A minibinder against a halobacterial DUF5615 protein

The surface covered by this binder is formed by two helical stretches of the target and the loops beside them. It mixes small hydrophobic and hydroxyl-bearing side chains with exposed charges. The target is a DUF5615 domain-containing protein from Halobacteria, possibly a single domain of it, and the binder is a 93-residue helical miniprotein.

Target sequence: MITFCTDEHVPSVFITTLRSNDYDVVRATDVFGEGTDDAQLLEYCGEHDRILLTHDKKDFSGTIGETVAHAGIVIYTDPVFLRRDPETAVRTLDRIFDHYPQKELANKRIWLDQWRT

Starting binder sequence: SSLEELKKYIDEEEMKRKFRKLKRKLYEEAIKNGLDINDEEVIKEAINKVGNKYDKEYEETAIKNGLDVLAMLKYLLMLVEQVNKEVLKELRQ

In silico complex, binder last:
Amino acid sequence: MITFCTDEHVPSVFITTLRSNDYDVVRATDVFGEGTDDAQLLEYCGEHDRILLTHDKKDFSGTIGETVAHAGIVIYTDPVFLRRDPETAVRTLDRIFDHYPQKELANKRIWLDQWRT
Amino acid sequence: SSLEELKKYIDEEEMKRKFRKLKRKLYEEAIKNGLDINDEEVIKEAINKVGNKYDKEYEETAIKNGLDVLAMLKYLLMLVEQVNKEVLKELRQ
């Protein structure tokens, strides 16, 4: 079972859809409340072996994602895609994990958009 | 849960009024910061911010009333997108 932590931008409909498709998902806001520091969030994900699902406008696509050890980061650019077509977005994630075991994502960043068909 | 059933639990006119107010604020601030409201990324951010603000309320309403949660959240998106088009049309004049 793939384990995620989601940032505050991930729509609820996508989280519900992930959970219905055998993904174990924790919302950052459920752990920390609002206003969580980005580095603190990434450290939590690494400590709990959770892949961070995050928007590309967060600092995780840049400096923090390059310097802080983590369990993997999946980056999305289009939260409306996640909201409008959550089953297709889940199938996109399925393709990623058909190619890579979860533990192989440690310290790696994958852009969801590059896996869309 | 049918769309007709979902509508019974939501004051659609009140919710559209709230979405409109928030979307105008978001787009007017974007313009003040030099952003282009025809930019797909600006539009997507505004849709998602309004959706995210109300997701919990719609989710809770669906759960309390034994309704399909996914259907309710898709109804929310439909309303948010409808209002988004209306606000953009007005601002582009």
């Amino acid at each position: 079972m793939i384990t995620f932590c989601t940032d505050e931008h991930v729509p609820s409909v996508f989280i519900t859809t992930l959970r219905s498709n055998d993904y174990d998902v924790v919302r950052a806001t459920d752990v920390f409340g609002e206003g969580t520091d980005d580095a603190q969030l990434l450290e939590y994900c690494g400590e709990h072996d959770r892949i961070l699902l995050t928007h590309d406008k967060k600092d995780f696509s840049g400096t923090i994602g390059e310097t802080v050890a983590h369990a993997g980061i999946v980056i999305y650019t289009d939260p409306v895609f996640l909201r409008r077509d959550p089953e297709t977005a889940v199938r996109t994630l399925d393709r990623i994990f058909d190619h890579y075991p979860q533990k192989e994502l440690a310290n790696k960043r994958i852009w969801l958009d590059q896996w869309r068909t | 849960s049918s769309l007709e059933e979902l509508k019974k639990y939501i004051d659609e006119e009140e919710m559209k009024r709230k979405f409109r107010k928030l979307k105008r604020k978001l787009y007017e601030e974007a313009i003040k910061n030099g952003l282009d409201i025809n930019d797909e990324e600006v539009i997507k951010e505004a849709i998602n911010k309004v959706g995210n603000k109300y997701d919990k309320e719609y989710e809770e309403t669906a759960i309390k009333n034994g309704l399909d949660v996914l259907a309710m959240l898709k109804y929310l998106l439909m309303l948010v997108e409808q209002v988004n088009k209306e606000v953009l049309k007005e601002l582009r004049q």

Every structure and binding outcome here is a computed prediction, with no affinity measurement behind it.

One stretch of the target presents S12, V13, T16 and T17, with H9 and P11 just before it. The other presents P79, V80, R83 and R84, preceded by T77 and D78 in a loop. The binder meets them with its third helix, which includes positions 44 to 55, and its fourth, which includes positions 70 to 81. Each variant is made from the current lead, initially the starting design, and is judged against it. All changes are in the binder.

The first variant is L73Y, in the fourth helix, where leucine rests on the target's S12 and V13. The predicted verdict on L73Y is improved binding, and it becomes the current lead. Tyrosine touches the same residues, so the gain involves no new partner. Its broad ring probably covers this small patch more fully than leucine does.

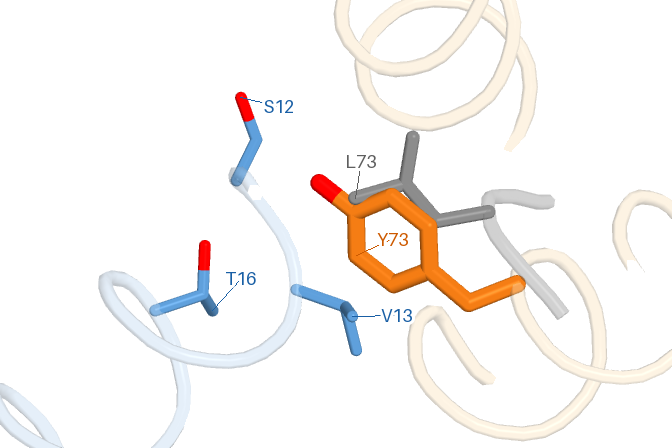
L73Y beside target S12, V13 and T16, with the old side chain in gray, the new one in orange and target residues in blue. Throughout, dashed lines are the polar contacts of just the one model drawn; only those that persist from model to model count as bonds in the text.

K25E/L77F pairs a change in the second helix, where K25 has no lasting contact with the target, with one in the fourth, where L77 lies against target R83 and R84. Predicted binding under K25E/L77F is improved, and both changes are carried forward. F77 keeps the arginine contacts and also reaches target V80, while E25 stays clear of the interface. An aromatic face suits the long stems and flat charged ends of arginines, which makes F77 the likelier contributor, though the two changes are not tested apart.

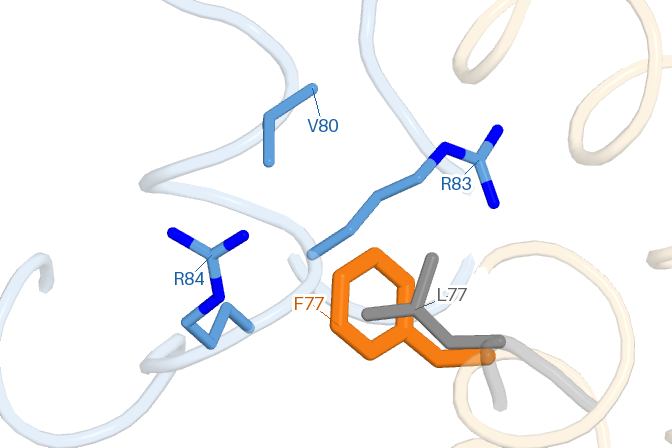
L77F with target V80, R83 and R84.

E81K reverses the charge of a fourth-helix glutamate that forms a salt bridge with target R84. With E81K, the binder is predicted to bind much less tightly, and the change is dropped. The model no longer places the binder on the target with confidence. The likely cause is that an attraction has become a repulsion, with lysine facing a positive arginine.

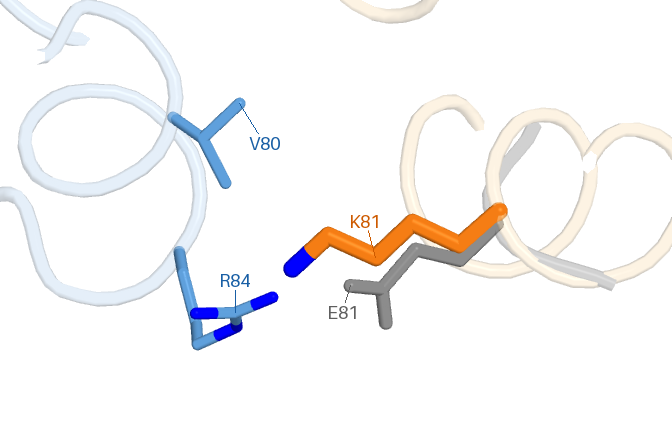
E81K laid onto the earlier design's pose, with target V80 and R84.

N48E/G51F alters the third helix. N48 hydrogen-bonds to the target's H9, including its backbone, and to R83, and it rests on P79, while G51 only grazes R83. In the model, this pair is strongly unfavorable to binding, so the current lead stands. E48 forms a salt bridge with R83 and F51 lies against the same arginine, but the hydrogen bonds to target H9 from binder positions 45, 48 and 52 disappear, as does the bond from N52 to R83. Two larger side chains may crowd this spot, although neither can be blamed individually.

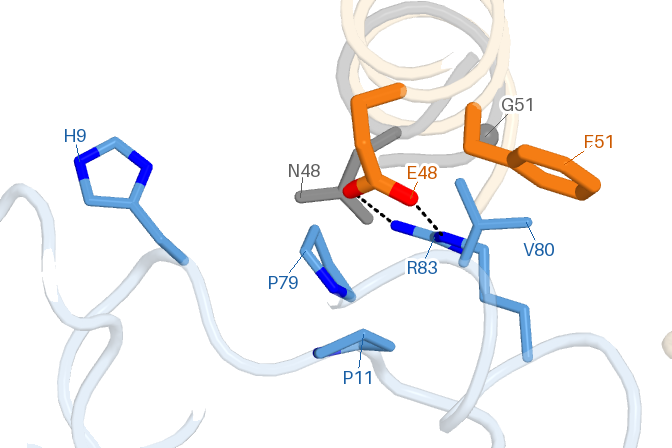
N48E/G51F with target H9, P11, P79, V80 and R83.

K23F/N48D/G51A/N52A revisits those two positions and adds N52, which hydrogen-bonds to target R83 and the backbone of H9, and K23, a second-helix residue with no stable target contact. This set is expected to raise affinity, and it becomes the current lead with all four changes. D48 stays on P79 and forms a salt bridge with R83. A51 sits against R83, A52 just brushes it, and F23 remains outside the interface.

The gain comes despite the loss of the hydrogen bonds to target H9 and of one from binder D55 to the backbone of target S12. Losing the H9 bonds is therefore unlikely to be the whole explanation for N48E/G51F. A short acid and small neighbors may fit better around R83, and alanine favors a helix more than glycine or asparagine does, but the credit belongs to the group.

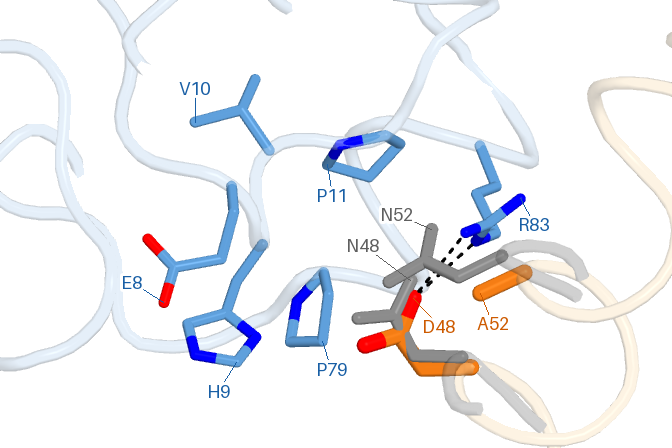
N48D and N52A with target E8, H9, V10, P11, P79 and R83.

Y73W enlarges the ring that covers target S12 and V13. The computed verdict is essentially unchanged binding, and tyrosine stays. Tryptophan retains those contacts and extends to target T16. The patch seems to have room for a larger ring without rewarding the extra reach.

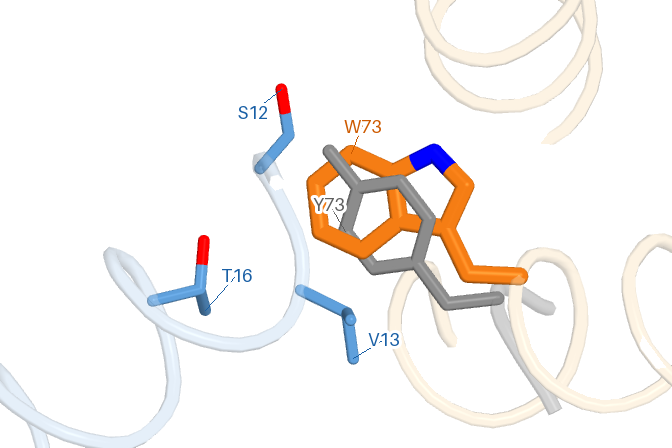
Y73W with target S12, V13 and T16.

Y73K puts a flexible, charged chain in place of the same tyrosine over target S12 and V13. Predicted binding under Y73K is severely impaired, and the change is discarded. No reliable arrangement of the complex emerges. Leucine, tyrosine and tryptophan all offer this patch a substantial nonpolar surface, whereas lysine probably covers it poorly and brings a charge that neither residue can neutralize.

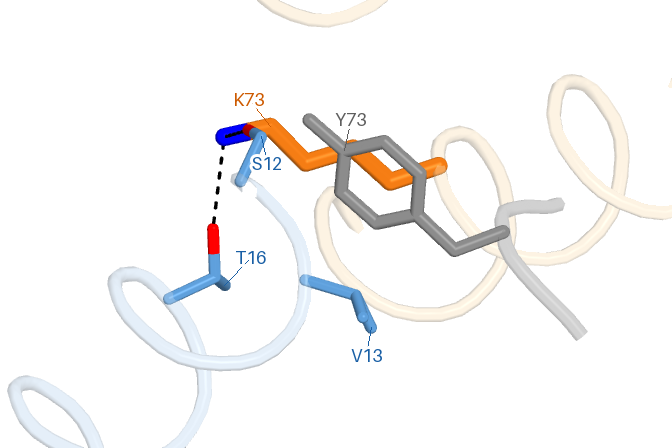
Y73K with target S12, V13 and T16.

K44Q/A52R removes one positive charge from the third helix and adds another. K44 lies against target D78 and V80 and forms a salt bridge with D78, while A52 sits at the edge of target R83. With this pair, the binder appears in the prediction to bind far less tightly, and neither change is kept. Its position on the target becomes uncertain. Glutamine cannot supply the charge that pairs with D78, and R52 would bring a positive group close to R83, so either change or both could be responsible.

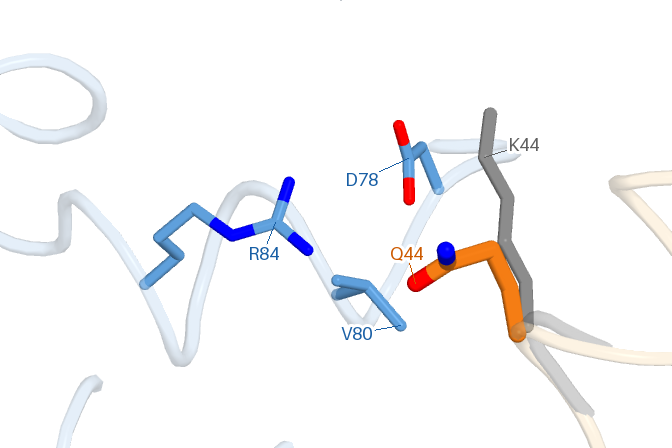
K44Q laid onto the earlier design's pose, with target D78, V80 and R84.

D55E lengthens a third-helix acid that touches target S12 and forms a salt bridge with R83. The change seems inconsequential for modelled binding, and the current lead keeps aspartate. Glutamate preserves both interactions and adds hydrogen bonds to S12, including its backbone. These may do little more than replace bonds to water, and the shared negative charge is plausibly what matters.

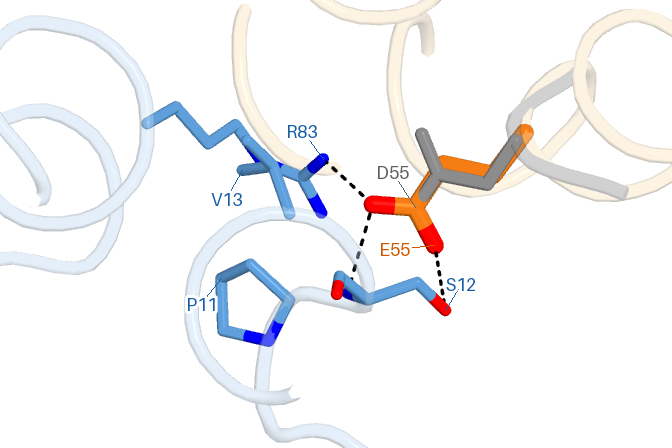
D55E with target P11, S12, V13 and R83.

D48Y/D55A replaces both acids that pair with target R83, of which D48 also touches P79 and D55 touches S12. The pair is expected to lower affinity sharply and is set aside. The model finds no convincing binding position. R83 is left without its acidic partners, which is a likely cause, though the bulk of tyrosine at position 48 may also contribute.

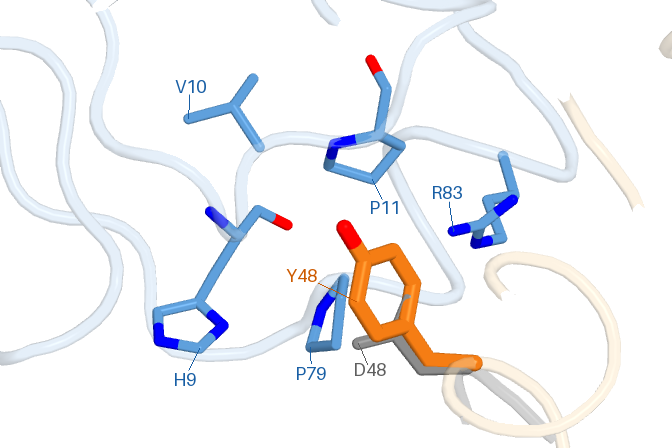
D48Y laid onto the earlier design's pose, with target H9, V10, P11, P79 and R83.

L70I exchanges a fourth-helix leucine, which rests on target T16, for its isomer. The predicted verdict is little or no change in binding, so leucine remains. Isoleucine touches target T17 as well as T16. Both side chains can offer nonpolar surface to a threonine methyl group, and the exact branching appears unimportant.

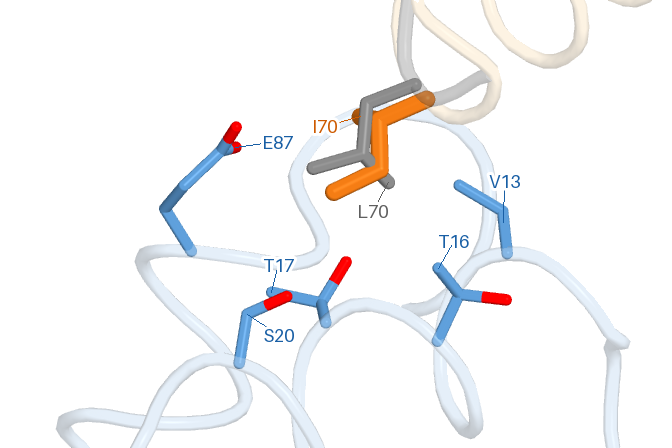
L70I with target V13, T16, T17, S20 and E87.

E41K/I47M/D48E/A52N runs along the third helix. E41 grazes target T77, I47 rests on V80, D48 touches P79 and pairs with R83, and A52 lightly meets R83. Computed binding under these changes is greatly impaired, and none is retained. K41 has no persistent contact, M47 makes only slight contact with V80, and N52 brushes target E8 and R83. E48 keeps its contact with P79 and its salt bridge, and adds target P11.

Looser packing on V80 could contribute, but the contacts do not clearly account for so large a loss. Both variants containing E48 fare badly despite a salt bridge to R83, which casts suspicion on the longer acid without isolating its effect.

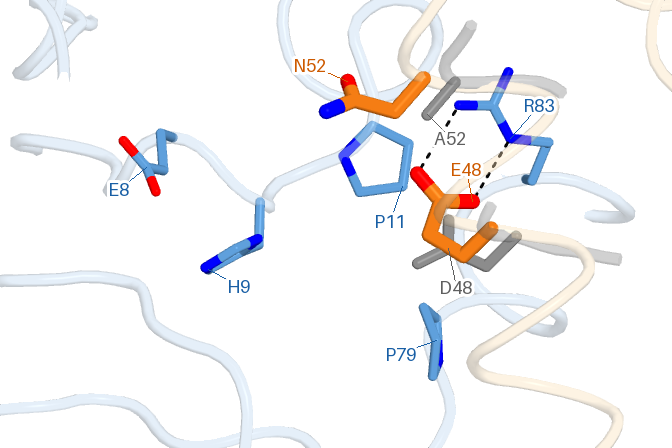
D48E and A52N with target E8, H9, P11, P79 and R83.

K44R/D55Y/F77H/E81D spans both contact helices. Binder K44, D55 and E81 form salt bridges with target D78, R83 and R84 respectively, and F77 lies against the two arginines. With these changes, the binder is predicted to bind much less tightly, and the current lead is retained. The modelled complex is too uncertain to yield contacts. Y55 removes a partner of R83, H77 offers a smaller and more polar ring, and D81 may fall short of R84, but their effects cannot be separated.

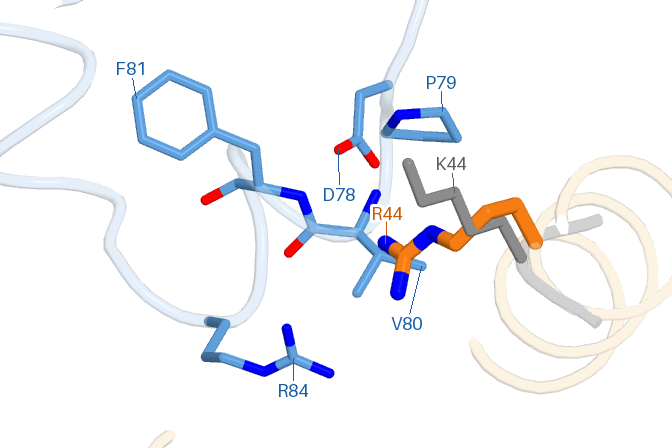
K44R laid onto the earlier design's pose, with target D78, P79, V80, F81 and R84.

K44R is next made alone, replacing the lysine that lies on target V80 and pairs with D78. It appears to make no real difference to predicted binding, and lysine stays. Arginine reproduces the packing and the salt bridge, as a long, positive side chain might be expected to. The loss in the preceding variant therefore probably comes from among its other changes.

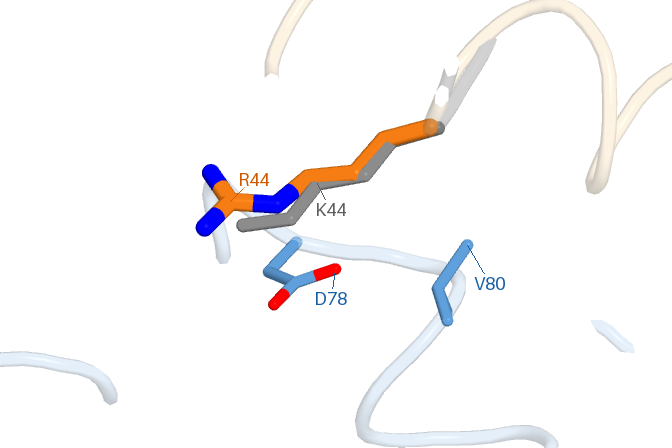
K44R with target D78 and V80.

L70Y introduces a ring where leucine meets target T16. This change is expected to leave affinity about intact, and it is not adopted. Tyrosine trades T16 for target V13 and P86. With leucine, isoleucine and tyrosine faring alike through different contacts, position 70 seems to be a tolerant one.

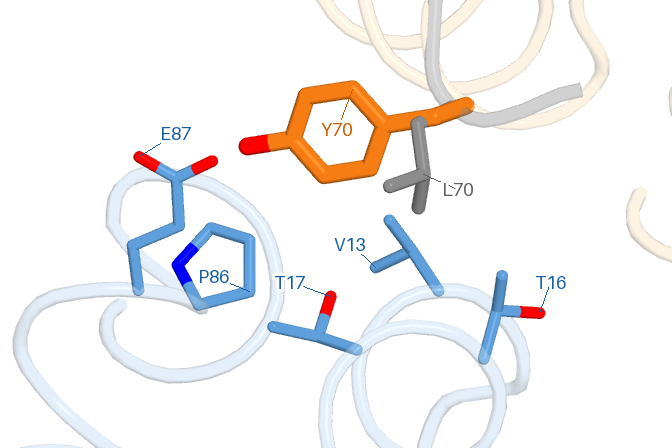
L70Y with target V13, T16, T17, P86 and E87.

Y73L/F77D removes two aromatic rings from the fourth helix, one over target S12 and V13 and the other against R83 and R84. The modelled verdict is roughly unchanged binding, and the current lead keeps both rings. L73 touches the same residues as tyrosine, while D77 gives up R84 and forms a salt bridge with R83. Elsewhere, binder D55 regains its hydrogen bond to the backbone of target S12, and binder E59 pairs with target R27. Since leucine was less favorable than tyrosine earlier, these polar interactions may be compensating for lost packing.

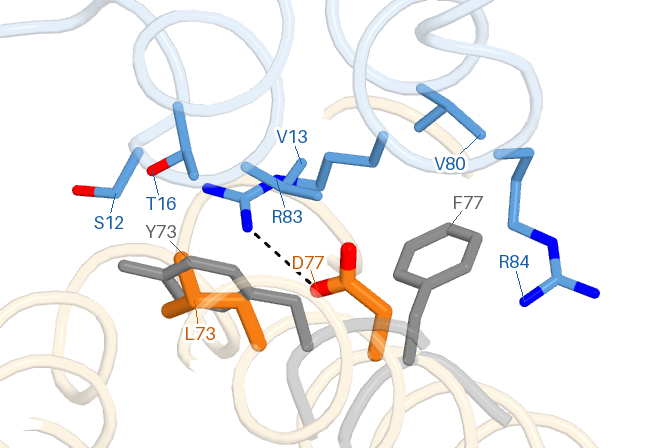
Y73L/F77D with target S12, V13, T16, V80, R83 and R84.

D48T/D55N/L70I/F77V replaces the two acids paired with target R83, the leucine on T16 and the ring against R83 and R84. Predicted binding under this combination is badly impaired, and it is not carried forward. No dependable docking is found. L70I is tolerated alone, which points toward the other changes. As in D48Y/D55A, R83 loses both acidic partners, and here the small valine probably covers less of it too.

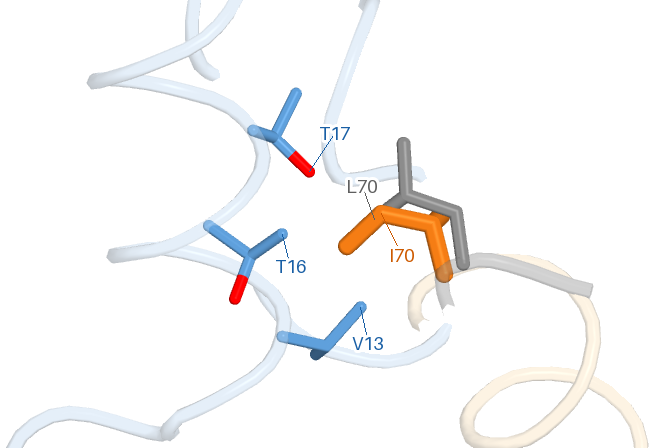
L70I laid onto the earlier design's pose, with target V13, T16 and T17.

A51D/F77E adds acids where A51 sits against target R83 and F77 lies along R83 and R84. With this pair, the binder is predicted to bind far less tightly, and the current lead holds. The model cannot settle on a trustworthy complex. An acid at position 77 is tolerated in Y73L/F77D, so the difficulty may lie in the greater length of glutamate or in placing D51 between the binder's D48 and D55. More negative charge near the arginines is evidently not always a predicted benefit.

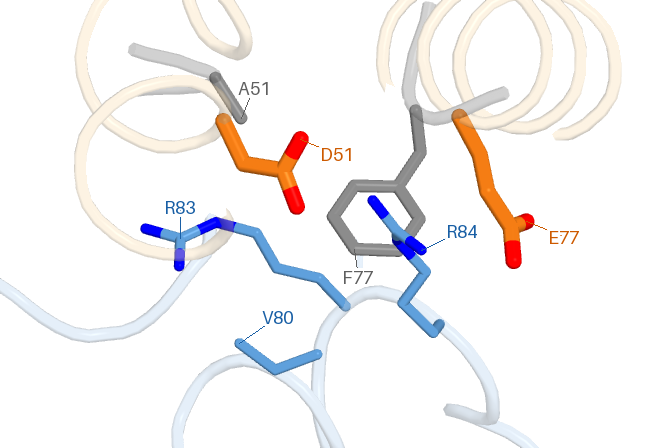
A51D/F77E with target V80, R83 and R84.

The best design overall is the lead established by K23F/N48D/G51A/N52A, which also carries K25E, L73Y and L77F. It has a confidently modelled interface and is predicted to bind far better than the starting design.

Final binder sequence: SSLEELKKYIDEEEMKRKFRKLFRELYEEAIKNGLDINDEEVIKEAIDKVAAKYDKEYEETAIKNGLDVLAMYKYLFMLVEQVNKEVLKELRQ

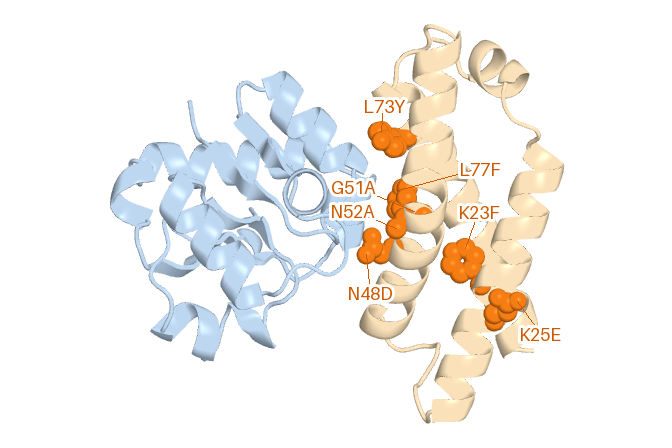
The final complex, with the target in pale blue, the binder in pale orange and the side chains that differ from the start as orange spheres.

The predictions favor a binder organized around the target's R83 and R84. Acids at binder positions 48 and 55 pair with R83, with aspartate the best-supported choice at 48 and either acid serving at 55. Alanines at 51 and 52 accompany them, phenylalanine at 77 lies along both arginines, and glutamate at 81 pairs with R84. Aspartate at 77 is a workable alternative, at least alongside L73. Lysine or arginine at 44 complements target D78 and joins binder I47 on target V80. Over target S12 and V13, position 73 does best with tyrosine or tryptophan, while position 70 accepts several hydrophobic shapes. Positions 23 and 25 make no steady contact, and their separate value is unknown.

The clearest things to avoid are lysine at 73 and at 81, each of which is enough to cause a large predicted loss. Combined changes also argue against removing both acidic partners of R83, placing bulk or charge at 51 or 52, and neutralizing position 44. Added contacts alone are a poor guide, since several variants gain them with no improvement in predicted binding.